# Shaping a nanobody against an archaeal nucleotidyltransferase domain

The surface this nanobody covers combines strands, helices and loops, with aromatic and aliphatic side chains lying among acidic ones. It belongs to a nucleotidyltransferase domain-containing protein from a Candidatus Pacearchaeota archaeon.

Target sequence: MSKKIPNIEKILDFKEFLDDIVLVTGSYANNKQTSKSDIDLVIITKEDPFKKQKLIDNLTSLFLPKFHPIVISYKDFIEMLLDTKENYGKEIFKNRLLFRNSRRYYELIKEAVKNGFRG

Starting nanobody (VHH): QVQLVESGGGLVQAGGSLRLSCAASGFTFNIIYLYWYRQAPGKEREWVAAIIIFSGYTEYADSVKGRFTISRDNAKNTVYLQMNSLKPEDTAVYYCYVRTFREYWGQGTQVTVSA

The two are predicted to dock like this:
């Protein structure tokens, strides 16, 4: 997919996120963005999500359009997929644009399916 | 409309305990992160504790480890901060902060610990 997300390359070039899944959800992922739309960024990580959240907040704090980043651990993402209630993990599954480590993303989906996730 | 309502603050003597609550309403999806911050007069707001709502994983600032415990009641969309062995330096306005793709702050609740 050749879709451009403003400033995404600055996040992808930041070495602290090289081993993380990087994706966008929301209006930019489904082509419904306007000039006033913010960018919903998701980082899915094996590492400490609290530390990574601080890093991405600092990196993106002055970007235009505004980013709304959220960092989720692998375990929490799988638990969200398996939960019975609607949640952000299921929204990400329905509407995502992957930028880094897509193989690892689909490995997490496969693990969730093995444990009962049906989409 | 999104609302965060802190409660449970008050005046307590050193060595005492308080339990703060943060009740969340108006969110379309479940909350991902909830944090407690505090701000003493003339100081910067500082992080105290955090919980990941789905896993129940918690983290604490070094200054409160062993004394404070964060917990959740997901059925009530409420998070608690149990504060034991309170010290005068714990005196502050305590804020809950909720993280989804957006950031939400509560109005704060005053905790005053007298010597």
């Amino acid at each position: 997919m050749s879709k451009k997300i403003p400033n995404i390359e600055k996040i992808l070039d930041f070495k602290e996120f090289l081993d993380d899944i990087v994706l966008v959800t929301g209006s930019y992922a489904n082509n419904k963005q306007t000039s006033k739309s913010d960018i919903d960024l998701v980082i899915i990580t094996k590492e400490d999500p609290f530390k990574k959240q601080k890093l991405i907040d600092n990196l993106t704090s002055l970007f235009l359009p505004k980013f709304h980043p959220i960092v989720i651990s692998y375990k929490d993402f799988i638990e969200m997929l398996l939960d019975t209630k609607e949640n952000y993990g299921k929204e990400i599954f329905k509407n995502r644009l992957l930028f880094r480590n897509s193989r690892r993303y689909y490995e997490l989906i496969k693990e969730a399916v093995k444990n009962g996730f049906r989409g | 409309q999104v609302q965060l309502v802190e409660s449970g603050g008050g005046l307590v003597q050193a060595g005492g305990s308080l339990r703060l609550s943060c009740a969340a309403s108006g969110f379309t999806f479940n909350i991902i992160y909830l944090y407690w911050y505090r701000q003493a007069p003339g100081k910067e707001r500082e992080w105290v504790a955090a919980i990941i709502i789905f896993s129940g994983y918690t983290e604490y600032a070094d200054s409160v480890k062993g004394r404070f415990t964060i917990s959740r009641d997901n059925a009530k969309n409420t998070v608690y901060l149990q504060m034991n062995s309170l010290k005068p330096e714990d005196t502050a306005v305590y804020y809950c902060y909720v993280r989804t793709f957006r950031e939400y702050w509560g109005q704060g609740t005053q905790v005053t610990v007298s010597a």

Every structure and binding effect here comes from computational prediction, and none is measured. Each design is built on and compared with the incumbent, the best design so far. Numbering is sequential along each chain and follows no antibody scheme. Replacements are always in the binder.

## p.Tyr33His/p.Phe54Asp/p.Ser55Ala

Binder Tyr33 touches target Phe50, Ile70 and Val71, Phe54 touches target Met80, Asp83 and Asn87, and Ser55 hydrogen-bonds to target Asp76. Is predicted binding stronger, weaker or unchanged with all three replaced?

Weaker, so the starting design stays. No reliable pose emerges, and the loss cannot be assigned to one replacement.

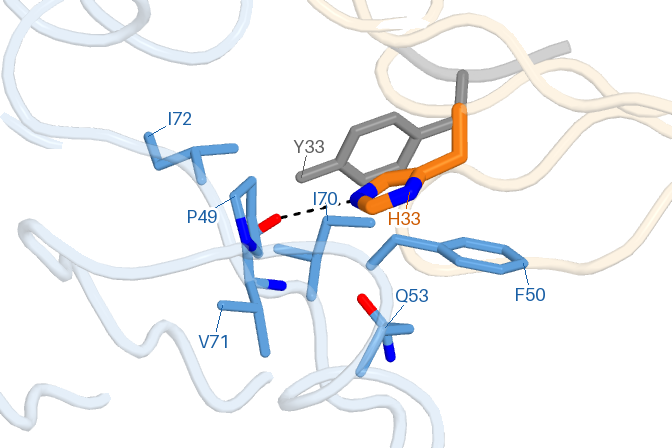
The p.Tyr33His site with target Phe50, Ile70 and Val71; old side chains are gray, new ones orange and target residues blue. Each close-up shows one of several predicted models, with close polar atoms joined by dashes; the text goes by what most predictions agree on, which may be fewer bonds.

## p.Arg102Tyr

In CDR3, Arg102 forms a salt bridge with target Asp40 and rests against target His68. Does tyrosine reduce predicted binding?

No, it holds, and the incumbent stays. Tyr102 keeps only the His68 contact, suggesting that the salt bridge is dispensable.

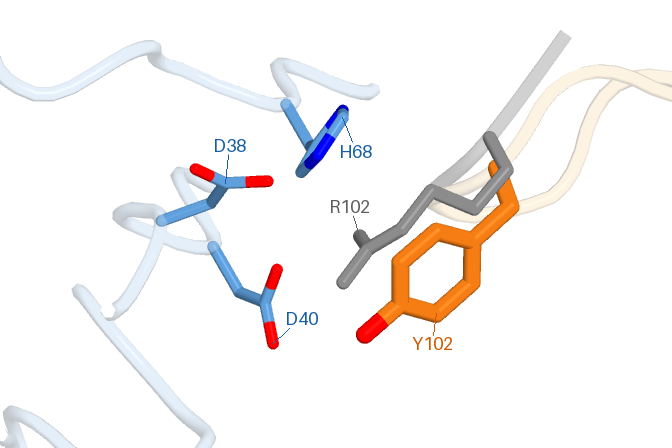
The p.Arg102Tyr site with target Asp38, Asp40 and His68.

## p.Ile53Pro

Ile53, in CDR2, has no lasting contact with the target. In which direction does proline push predicted binding?

Sharply upward, making this the incumbent. Pro53 has no steady contact either, but binder Asn30 and Tyr33 gain hydrogen bonds to the backbones of target Tyr88 and Pro49, respectively, and Tyr33 meets target Gln53. Proline restricts backbone motion, so it may settle the loops into a better fit.

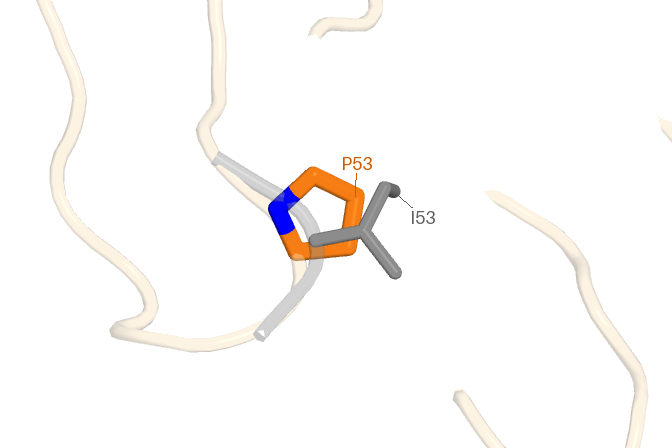
The p.Ile53Pro site, with no target residue near enough to draw.

## p.Tyr33Gln/p.Arg99Lys

Binder Tyr33 bonds to the backbone of target Pro49 and Val71 and touches Phe50, Gln53 and Ile70. Binder Arg99 pairs with target Asp57 and bonds to the Pro69 backbone. Does predicted binding rise with these replacements?

Yes, and both are carried forward. Gln33 keeps the Val71 bond and adds one to target Gln53. Lys99 keeps the salt bridge and lies against target Gln53 and Ile70. Either could explain the gain.

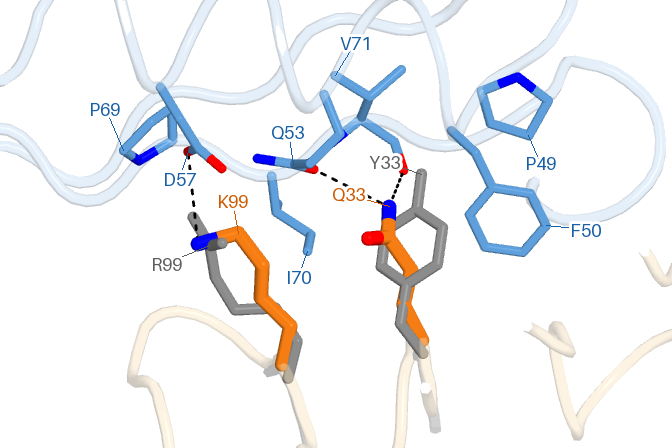
The p.Tyr33Gln/p.Arg99Lys sites with target Gln53, Asp57, Ile70 and Val71.

## p.Tyr57Ala

Tyr57, in CDR2, lies against target Phe50. Briefly, what does alanine do to predicted binding?

It impairs it, so Tyr57 stays. Ala57 only grazes Phe50, and binder Gln33 loses that contact too. Covering this ring probably takes a longer side chain.

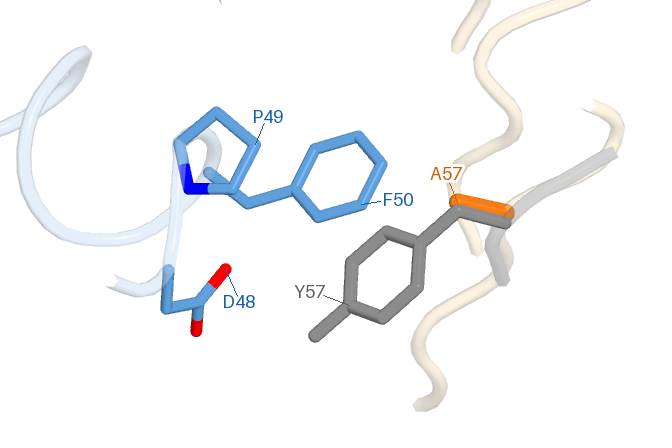
The p.Tyr57Ala site with target Asp48, Pro49 and Phe50.

## p.Asn30Tyr

Asn30, in CDR1, touches target Asn87 and bonds to the Tyr88 backbone. Is the tyrosine variant predicted to bind more strongly?

No, it appears weaker and is dropped. Tyr30 instead touches and hydrogen-bonds to target Lys85. The bulky ring may fit poorly beside this target loop.

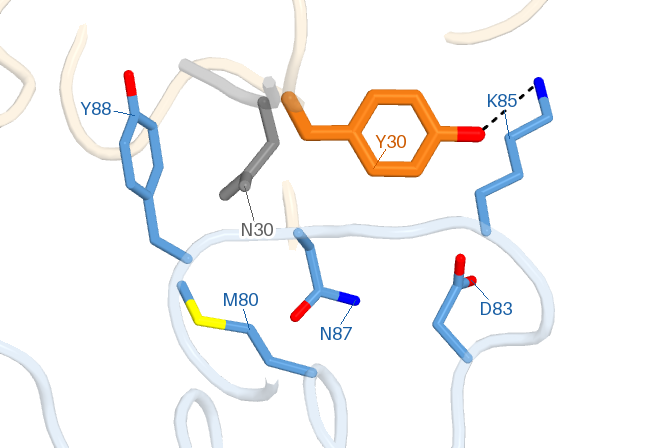
The p.Asn30Tyr site with target Lys85, Asn87 and Tyr88.

## p.Phe29Val

Phe29, in CDR1, spans target Glu86, Asn87, Tyr88 and Glu91. Does valine give a stronger, weaker or unchanged binder in the prediction?

A much weaker one, so Phe29 stays. Val29 reaches only Tyr88. Valine is hydrophobic too, but apparently too short to cover this patch.

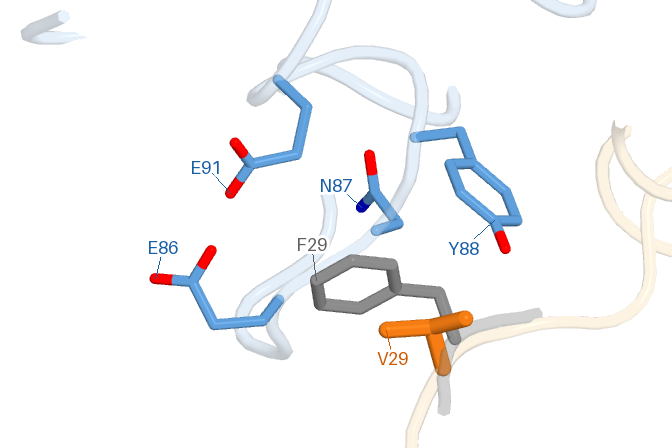
The p.Phe29Val site with target Glu86, Asn87, Tyr88 and Glu91.

## p.Ile51His/p.Phe54Leu/p.Arg102Gly

Binder Ile51 brushes target Phe50, Phe54 covers target Glu79, Met80 and Asp83, and Arg102 engages target Asp40 and His68. Do these replacements reduce predicted binding?

Yes, greatly, and the incumbent stays. His51 makes no steady contact, Leu54 touches only target Asp76, and Gly102 hardly reaches His68. Binder Ser55 also loses its Asp76 bond. Thinner packing probably contributes, though no replacement is isolated.

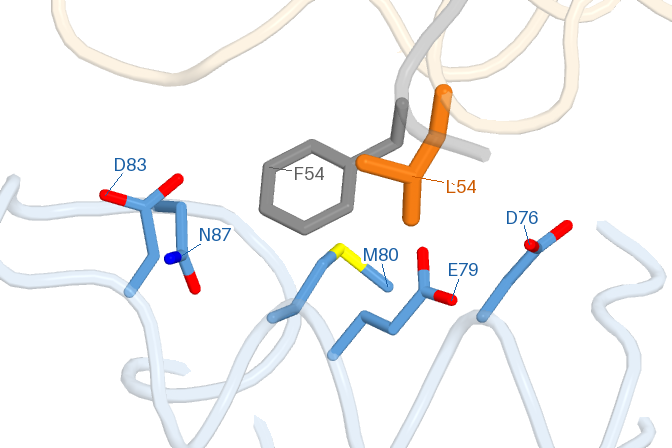
The p.Phe54Leu site with target Asp76, Glu79, Met80 and Asp83.

## p.Asn30Leu/p.Gln33Tyr/p.Leu34Ala

In CDR1, Asn30 contacts target Asn87 and Tyr88, Gln33 contacts target Phe50, Gln53 and Val71, and Leu34 has no steady partner. Which way do these replacements push predicted binding?

Upward, and all three enter the incumbent. Tyr33 again bonds to the backbone of both target Pro49 and Val71, while binder Phe54 gains target Asp76. Leu30 merely grazes Tyr88 and Ala34 has no steady contact, so the Asn30 hydrogen bond seems nonessential. The credit cannot be divided.

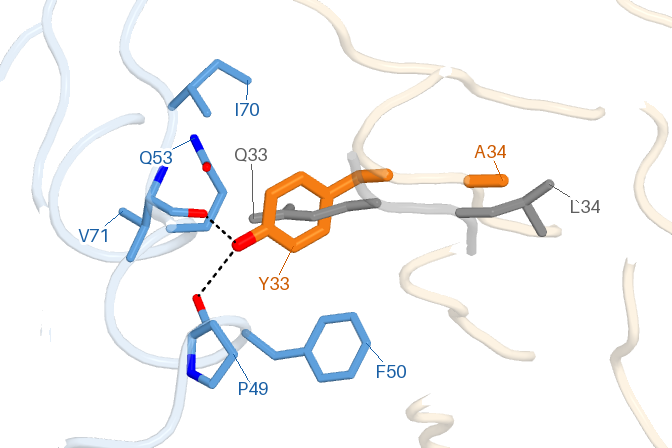
The p.Gln33Tyr/p.Leu34Ala sites with target Pro49, Phe50, Gln53 and Val71.

## p.Ala50Pro/p.Thr58Ile

In CDR2, Ala50 sits against target Phe50, which Thr58 just brushes. Does predicted binding rise with proline and isoleucine?

No, it falls, and neither is kept. Pro50 holds the contact and Ile58 has none. Binder Phe54 loses target Asp76 and binder Tyr57 loses target Pro49, hinting at a shifted CDR2.

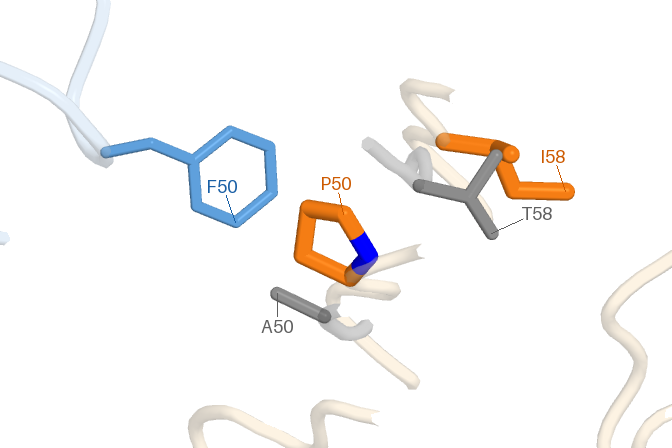
The p.Ala50Pro/p.Thr58Ile sites with target Phe50.

## p.Thr100Lys

Thr100, in CDR3, rests on target Tyr88. In short, how does lysine affect predicted binding?

It impairs it severely, so Thr100 stays. No dependable pose is found. A long, charged side chain may not fit beside target Tyr88 and Ile70.

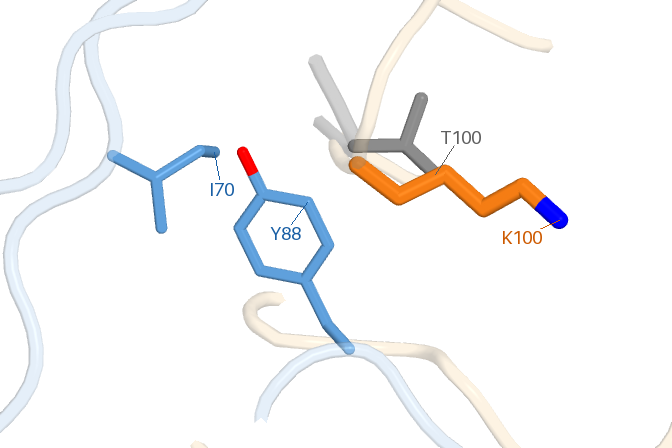
The p.Thr100Lys site with target Ile70 and Tyr88.

## p.Phe101His

Phe101, in CDR3, touches target Thr25, Asp40, Val42, His68, Ile70 and Tyr88, and its backbone bonds to His68. Is the histidine variant predicted to bind more strongly?

No, it appears weaker and is discarded. His101 retains only Tyr88. A smaller, polar ring probably suits this partly hydrophobic site less well.

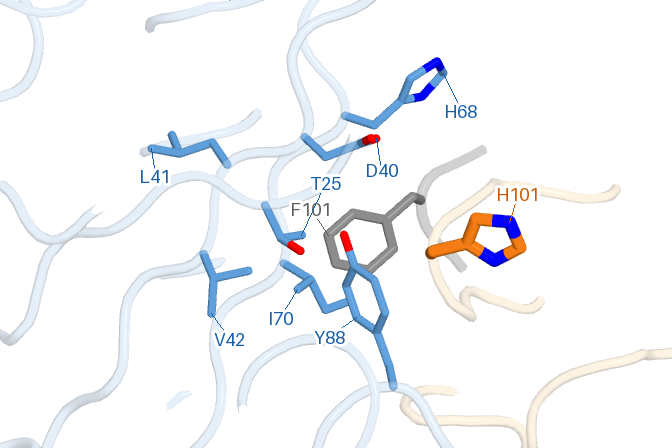
The p.Phe101His site with target Thr25, Val42, His68, Ile70 and Tyr88.

## p.Ser55Thr

Ser55, in CDR2, hydrogen-bonds to target Asp76. Is predicted binding stronger, weaker or unchanged with threonine?

Weaker, so Ser55 stays. Thr55 keeps the bond and touches target Lys75, Asp76 and Glu79, but binder Phe54 loses the latter two. The added methyl group may displace its neighbor.

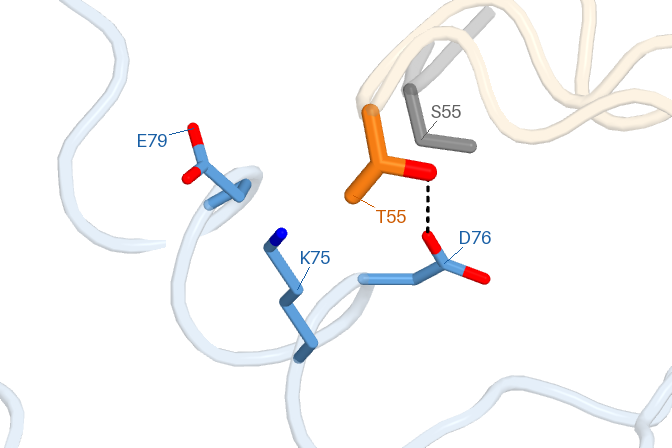
The p.Ser55Thr site with target Lys75, Asp76 and Glu79.

## p.Ile32Val/p.Thr58Leu/p.Glu59His

Binder Ile32 touches target Ile70 and Tyr88, Thr58 brushes target Phe50, and Glu59 touches that ring while facing the like charge of target Asp48. Do these replacements reduce predicted binding?

Yes, substantially, and none is kept. Val32 adds target Met80, His59 bonds to Asp48, and Leu58 has no steady contact. However, binder Phe29 loses target Tyr88, and binder Tyr33 loses target Phe50 and its Pro49 bond. These losses may outweigh relief of the charge repulsion.

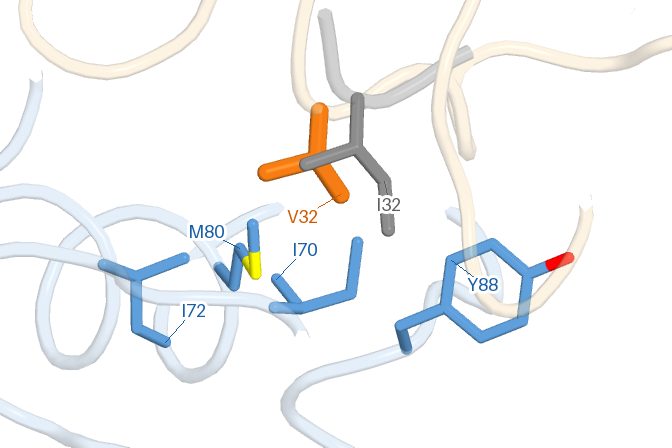
The p.Ile32Val site with target Ile70, Met80 and Tyr88.

## p.Tyr57Phe/p.Phe101Leu

Binder Tyr57 covers target Pro49 and Phe50, while Phe101 fills the site around target Val42, His68 and Tyr88. In which direction do these replacements push predicted binding?

Steeply downward, leaving the incumbent in place. Phe57 keeps only Phe50, and Leu101 only Tyr88. The resemblance to His101 points toward position 101, although Phe57 may contribute.

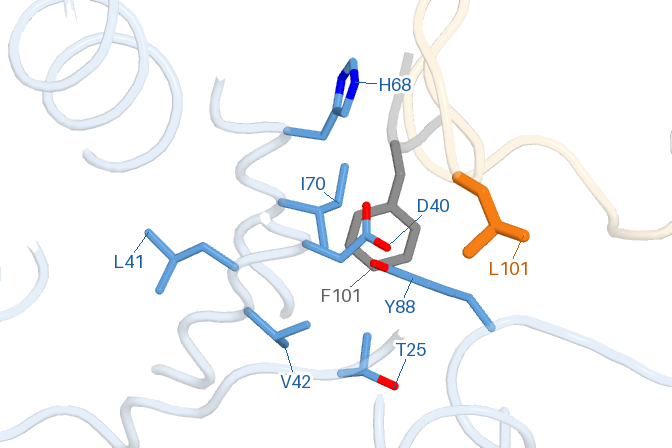
The p.Phe101Leu site with target Val42, His68, Ile70 and Tyr88.

## p.Phe54Asp/p.Glu103Ser

Binder Phe54 covers target Asp76, Glu79, Met80 and Asp83, and Glu103 sits near the like-charged target Asp57. Does predicted binding rise with these replacements?

No, it falls heavily, and both are dropped. No reliable pose emerges. Asp54 would put a negative charge among acidic residues, a plausible but unisolated cause.

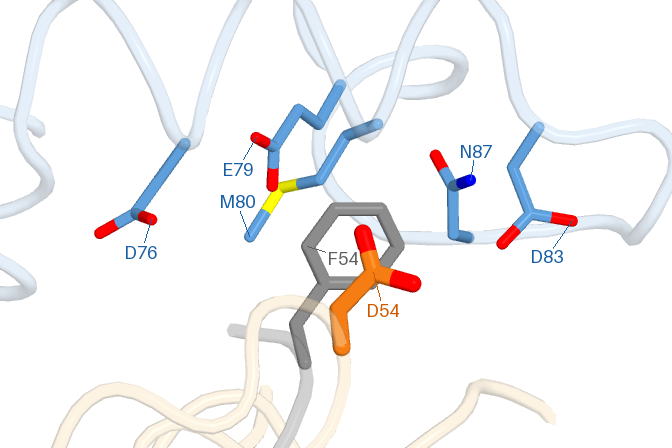
The p.Phe54Asp site with target Asp76, Glu79, Met80 and Asp83.

## p.Tyr57Arg/p.Lys99Arg

Binder Tyr57 lies on target Pro49 and Phe50, while Lys99 pairs with target Asp57 and touches Gln53 and Ile70. Briefly, what do the arginines do to predicted binding?

They have no clear effect, so the incumbent stays. Arg57 preserves the packing and adds a salt bridge to target Asp48. Arg99 pairs with target Asp57 and bonds to the Pro69 backbone. Both may be adequate substitutes, or their effects may cancel.

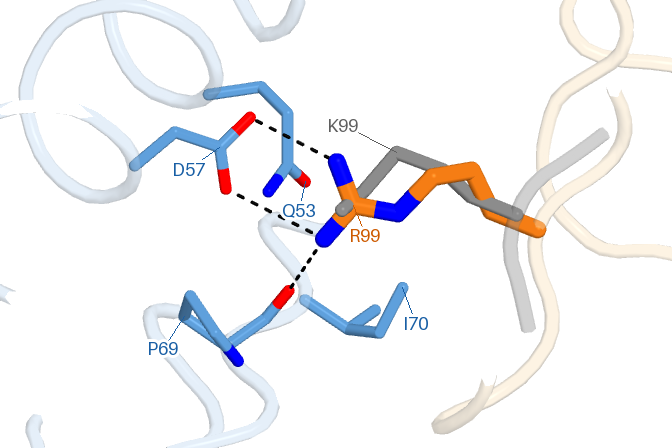
The p.Lys99Arg site with target Gln53, Asp57, Pro69 and Ile70.

## p.Tyr33Phe/p.Phe54Leu/p.Phe101Leu

Binder Tyr33 bonds to the backbone of target Pro49 and Val71, Phe54 covers the patch around target Met80, and Phe101 fills the site beside target His68. Is this variant predicted to bind more strongly?

No, it appears far weaker and is set aside. Phe33 still packs but, lacking a hydroxyl, makes neither bond. Leu54 loses target Asp83, and Leu101 again keeps only target Tyr88. Each could contribute.

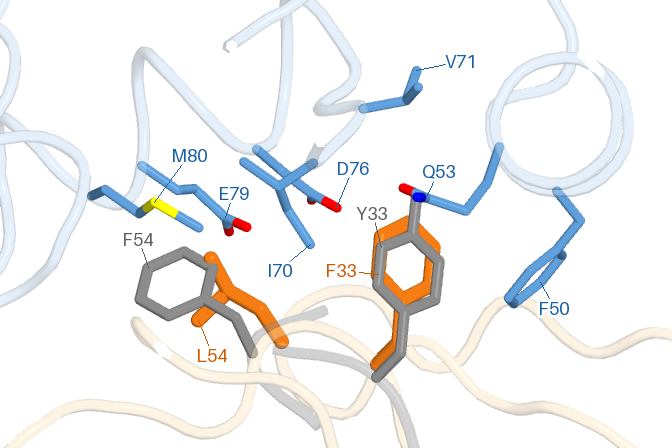
The p.Tyr33Phe/p.Phe54Leu sites with target Phe50, Val71, Asp76 and Met80.

## The resulting design and the target's preferences

The best design overall carries p.Asn30Leu/p.Leu34Ala/p.Ile53Pro/p.Arg99Lys. It is predicted to bind far better than the start, with a confidently modelled interface.

Final sequence: QVQLVESGGGLVQAGGSLRLSCAASGFTFLIIYAYWYRQAPGKEREWVAAIIPFSGYTEYADSVKGRFTISRDNAKNTVYLQMNSLKPEDTAVYYCYVKTFREYWGQGTQVTVSA

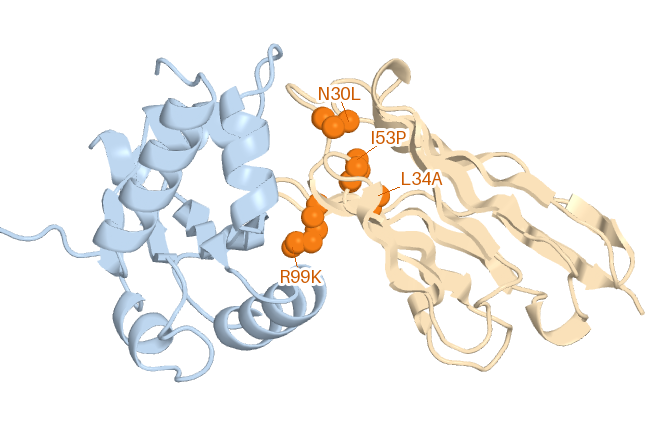
The final complex, with the target pale blue, the binder pale orange and side chains that differ from the start as orange spheres.

The predictions favor phenylalanine at binder position 29, against target Asn87 and Tyr88, and at 101, beside target Val42, His68 and Ile70. They probably favor it at 54 too, over target Met80, although that position never changes alone. Around target Phe50, they favor a long side chain at binder position 57 and a hydrogen-bonding one at 33, tyrosine or glutamine, that reaches the target's Val71 backbone.

In the binder, they also favor proline at 53, serine at 55 for target Asp76, threonine at 100, and a positive charge at 99 facing target Asp57. The salt bridge from binder position 102 appears optional.

The predictions argue against shrinking the binder's phenylalanines, adding bulk at 55, and placing tyrosine at 30 or lysine at 100. An acid at 54 also looks unfavorable, and a new hydrogen bond is a poor trade when neighboring residues lose their packing.